Recognition of a Response Regulatory Domain by a Minibinder

A surface that mixes exposed hydrocarbon with charged and polar groups poses a double problem: a binder must cover the former without stranding the latter away from water or a partner. The target here, a response regulatory domain-containing protein from candidate division Zixibacteria, presented such a surface to a 93-residue minibinder. All structures and effects on binding were computed by a predictive model, not measured.

Target sequence: MDSILIVDDEEYILELYQKELRDEGYEVKLARNNAEALKMAEKENINLVVLDIKLSGEEDGLQTLTELKKQNKDLPVILNSGYSTYKNNFQTWLADAYLVKSSNLSELKNKIHSLLSR

Starting binder: SYVDRYDFEPRLRRRVERFLAYLERRVERALREIGGDERALERAIDELYAASEAFLYSLGGVDPDQFKDVGLVLSAFSIDAERALREHYRANQ

The binder's second and third helices lay against the target's F90, W93 and L94 and the neighbouring Q63, T66, Q91 and several lysines. The starting design served as the initial running best.

1. For R5Y, Y6K, D65M and S75A together, the predicted change in binding was a large decrease. The binder's loop residue R5 had hydrogen-bonded to the backbone of target K70, whereas tyrosine made no steady contact. In helix 3, A75 still rested on target T66 and F90 but lacked serine's hydrogen bonds to T66 and Q91. Faint contacts at binder positions 6 and 65 also vanished, and new packing against target K70 and K73 apparently did not compensate.

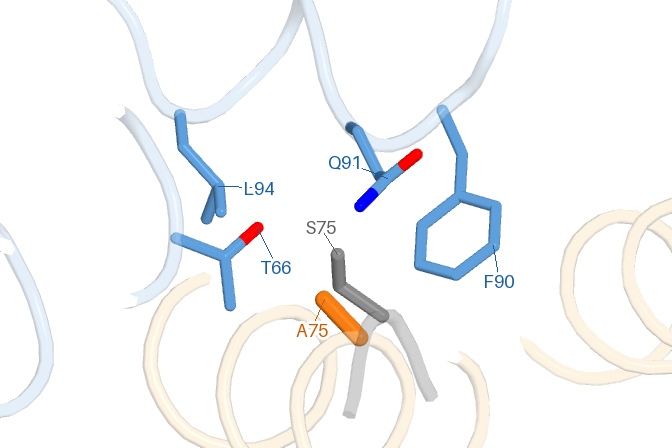
S75A beside target T66, F90, Q91 and L94, with the old side chain gray, the new one orange and target residues blue. The close-ups each come from a single predicted structure, whose polar contacts are dashed; the text counts only contacts that most of the models share.

2. Computed against the running best, Y49V with L74W was strongly negative for binding. No reliable complex emerged. Binder Y49, in helix 2, had covered target F90 and Q91, while L74 met F90 from helix 3. Shrinking one partner of that ring and enlarging the other may have spoiled the fit.

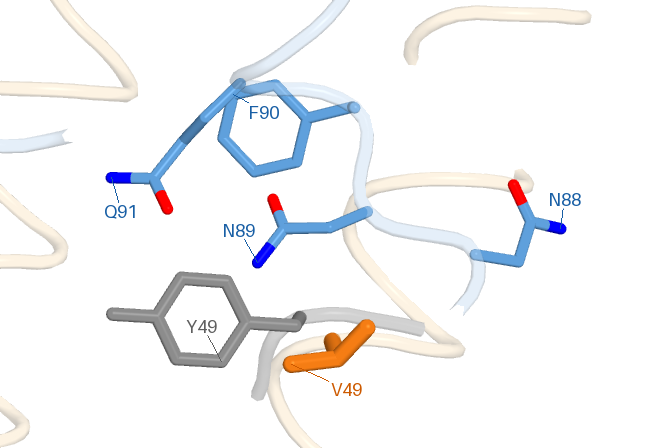
Y49V, overlaid on the earlier pose, near target N88, N89, F90 and Q91.

3. With S52M, E53N, D65Q and S75T in place, the running best was predicted to remain by far the better binder. The variant could not be placed with confidence. Binder S52, E53 and S75 had all adjoined target F90, and E53 had also hydrogen-bonded to N88. Larger side chains at the two serines may have crowded the ring, though neither was tested alone.

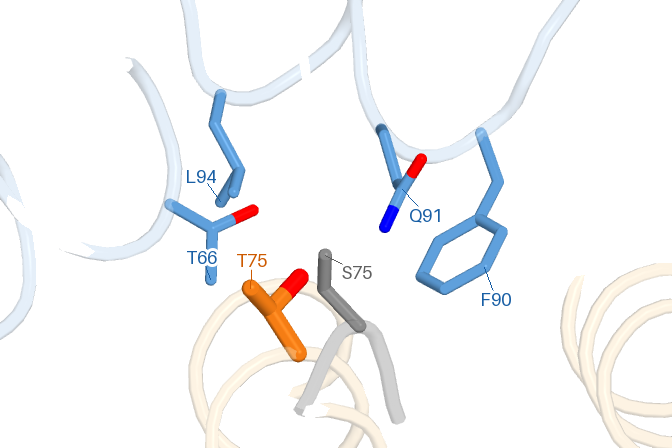
S75T beside target T66, F90, Q91 and L94.

4. Predicted affinity for the Y49T variant went down. Threonine still lay against target F90 but no longer touched Q91. The tyrosine's broad ring probably spanned the two residues in a way that a short, branched side chain could not.

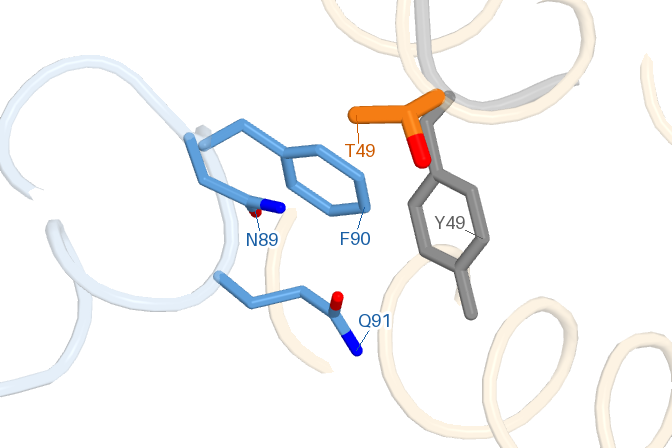
Y49T beside target N89, F90 and Q91.

5. Next came Y49I with Y57N. The pair was predicted to hurt binding severely, and left the binder's position uncertain. Both helix 2 tyrosines had faced target aromatics, Y49 at F90 and Y57 at W93. Lost ring contact was a plausible cause, but could not be apportioned between them.

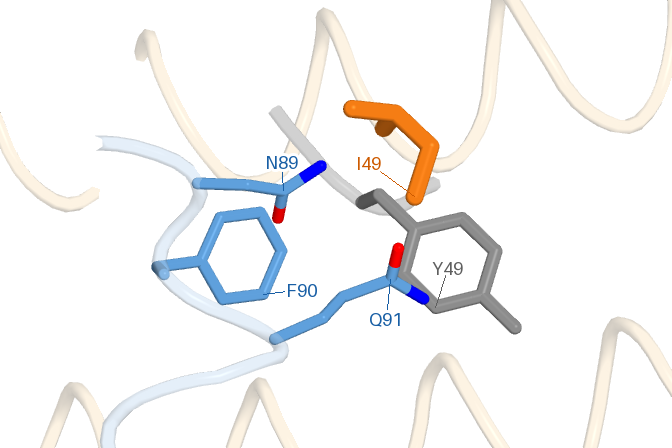
Y49I beside target N89, F90 and Q91.

6. For Y6V, D46E, E53R and Y57R, the computed effect on binding was a steep fall. No dependable binding geometry was found. Binder D46 had formed a salt bridge with target K87, E53 had met N88, F90 and W93, and Y57 had rested on W93. Two added arginines near a lysine-bearing surface may have been unfavourable, but no single change could be blamed.

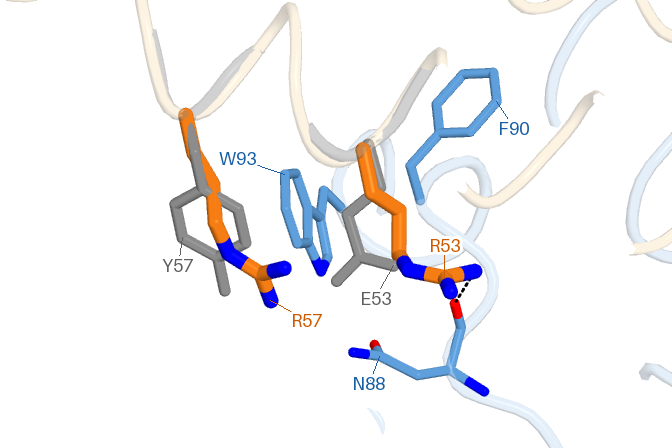
E53R and Y57R near target N88, F90 and W93.

7. Compared with the running best, G71A was computed to be positive for binding, and it was carried forward. Before and after, this helix 3 residue only grazed target F90 and L94, so contacts did not explain the gain. Alanine favours helical structure more than glycine does and may have steadied the binding helix.

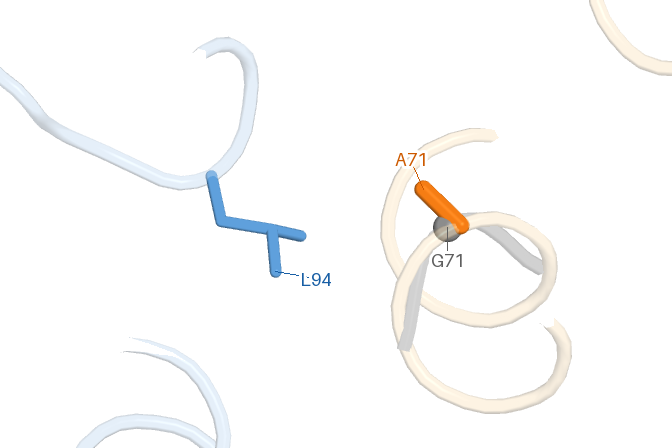
G71A beside target L94.

8. With S52W and S75N introduced, the running best was expected to stay far ahead as a binder. The model found no convincing pose. Both binder serines had sat against target F90, with S75 hydrogen-bonding to T66 and Q91. As in variant 3, enlarging both suggested a shortage of room around the ring.

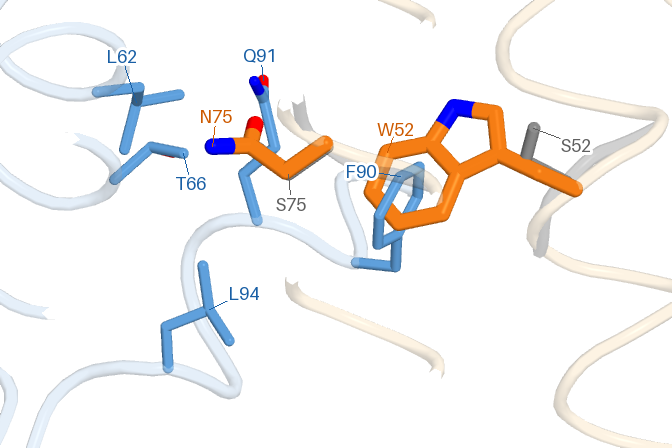
S75N and S52W, overlaid on the earlier pose, near target L62, T66, F90, Q91 and L94.

9. Predicted affinity for the A76I, E82Q variant went up, making it the running best. In helix 3, A76 had only brushed target T66 and K70, whereas isoleucine packed against K70, presumably along its hydrocarbon stem. Position 82 had no steady target contact in either form. Binder R83 gained a salt bridge to target E67, although binder R5 now lay near the like charge of K70. The added packing and ion pair offered an explanation, but neither change was isolated.

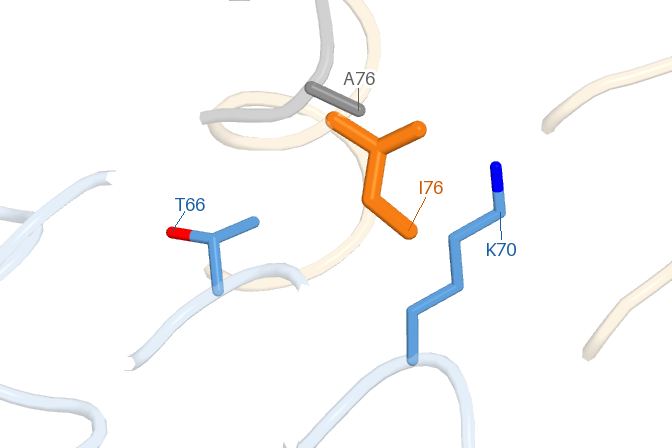
A76I beside target T66 and K70.

10. Y49A was then considered. It was predicted to weaken binding. Alanine scarcely reached target F90 and gave up Q91 altogether, which supported the inference that the tyrosine supplied useful contact area.

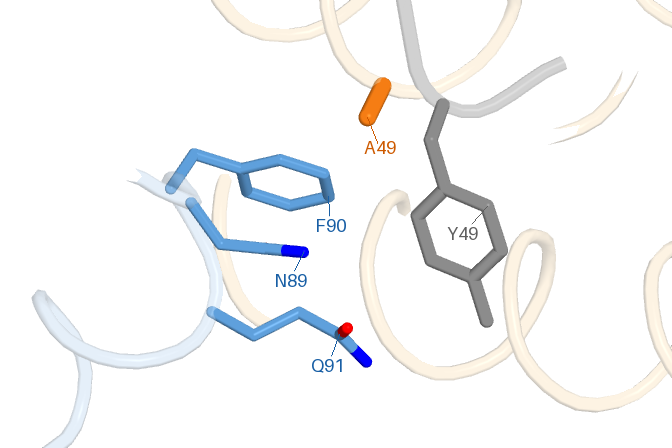
Y49A beside target N89, F90 and Q91.

11. For Y49S, the modelled change in binding was a decrease. Serine made only glancing contact with target N89 and F90, and binder R5 lost its hydrogen bond to the target's K70 backbone. A hydroxyl without the ring appeared to be no substitute for tyrosine.

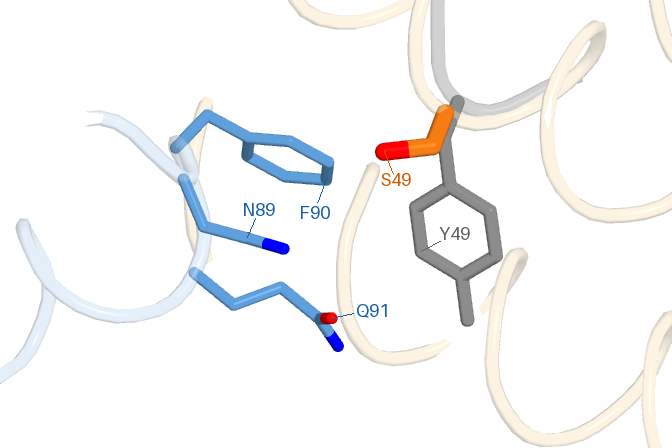
Y49S beside target N89, F90 and Q91.

12. Computed against the running best, D69S was roughly flat for binding and was not retained. The salt bridge from this helix 3 position to target K73 became a hydrogen bond, while binder D65 took up the ion pairing. The binder's R5 hydrogen bond and R83 salt bridge were lost. The flexible lysine seemed able to accept alternative partners.

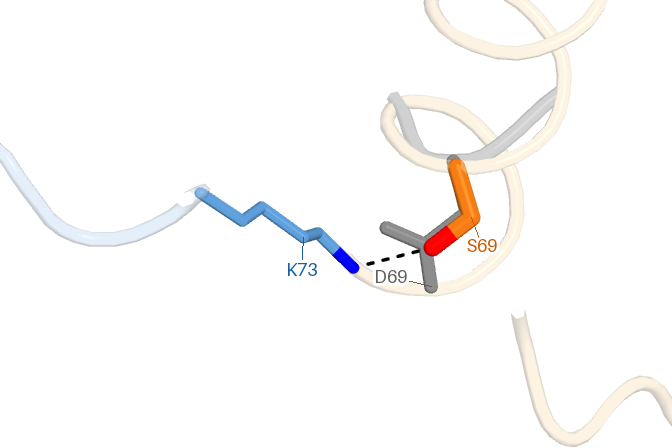
D69S beside target K73.

13. With E53D and I79P in place, the running best was predicted to be much the better binder. No trustworthy complex was obtained. Binder E53 had lain against target F90, and I79 against Q63 and T66. Proline lacks a backbone NH and may have distorted helix 3, though the shorter aspartate could also have contributed.

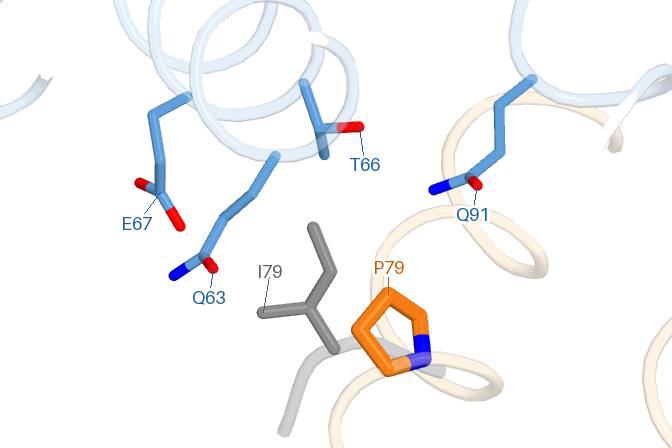
I79P near target Q63, T66, E67 and Q91.

14. Predicted affinity for the F19Q, Y22F, Y57R, I79V variant rose, and all four changes were kept. Binder positions 19 and 22, in helix 1, made no steady target contact. R57 packed on target W93 as tyrosine had, and V79 preserved the contacts with Q63 and T66. Arginine can form a cation–π interaction with tryptophan, but the unchanged partners left the gain unexplained. Y57R, also present in variant 6, was evidently tolerated in this setting.

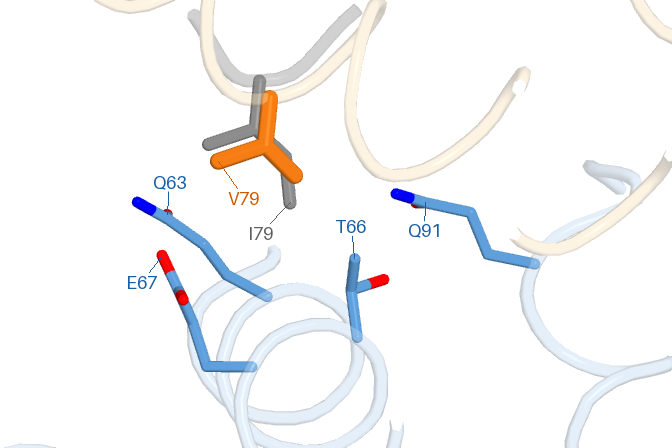
I79V near target Q63, T66, E67 and Q91.

15. The next pair was Y6N with V79T. It was predicted to hurt binding. The binder's loop residue Y6 had by now come to rest on target K73, a contact that asparagine lost, and binder R5 no longer packed on K70. T79 kept target Q63 and hydrogen-bonded to Q91, but left T66. The new polar bond apparently did not repay the lost packing.

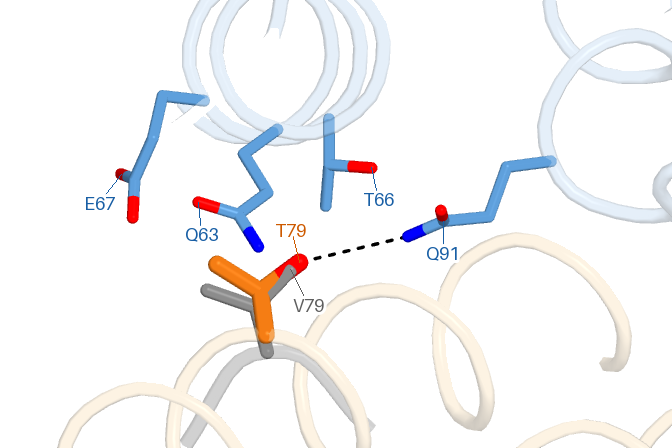
V79T near target Q63, T66, E67 and Q91.

16. For Y49R, F67W, L74F and S75A, the predicted change in binding was a decrease. Binder R49 kept target F90 but lost Q91. A75 lost both hydrogen bonds and packed on target T66 and L94 instead of T66 and F90. The enlarged binder residues W67 and F74 retained their respective partners, W93 and F90, while binder Y6 lost target K73. Release of Q91 from both sides may have mattered, although the changes were not separated.

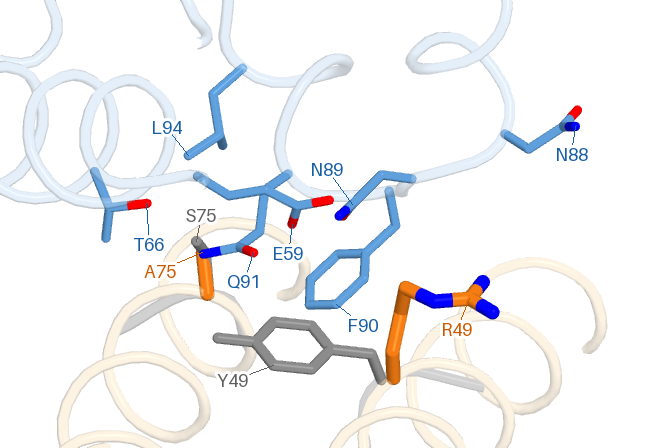
S75A and Y49R near target T66, N88, N89, F90, Q91 and L94.

The best design overall was variant 14, which carried F19Q, Y22F, Y57R, G71A, A76I, I79V and E82Q. Its interface was modelled with confidence, and it was predicted to bind far better than the starting design.

Final binder: SYVDRYDFEPRLRRRVERQLAFLERRVERALREIGGDERALERAIDELYAASEAFLRSLGGVDPDQFKDVALVLSIFSVDAQRALREHYRANQ

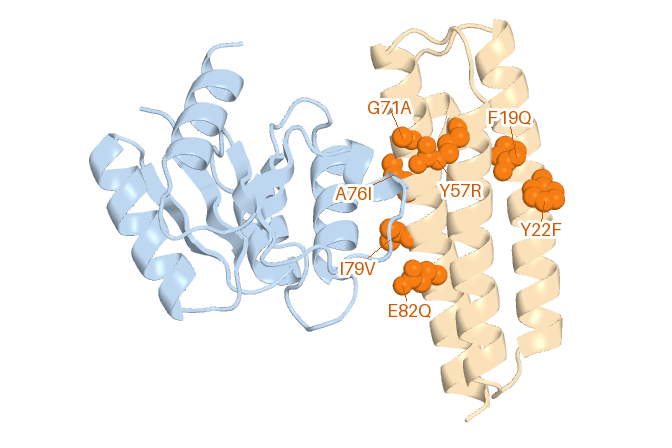
The final complex, with the target pale blue, the binder pale orange and side chains differing from the start as orange spheres.

The predictions favoured a binder that enclosed target F90 with Y49, S52, E53, L56, L74 and S75, and covered W93 with L56, R57 and F67. The clearest preference was for tyrosine at binder position 49, spanning F90 and Q91; threonine, alanine and serine each lowered predicted binding on their own. Small side chains appeared to suit positions 52 and 75, with serine at 75 bonding to target T66 and Q91, though that evidence came only from combined changes.

Along binder helix 3, the predictions favoured alanine over glycine at 71. The best design also had aliphatic residues at 72, 76 and 79, against target K69 and L94, K70, and Q63 and T66, respectively. At the rim, binder R5 and Y6 met target K70 and K73, R83 paired with target E67, and position 69 accepted aspartate or serine. The things to avoid, on these predictions, were trimming Y49 and, less certainly, crowding F90, removing the S75 hydroxyl, giving up the loop contacts, or placing proline or a polar residue at position 79.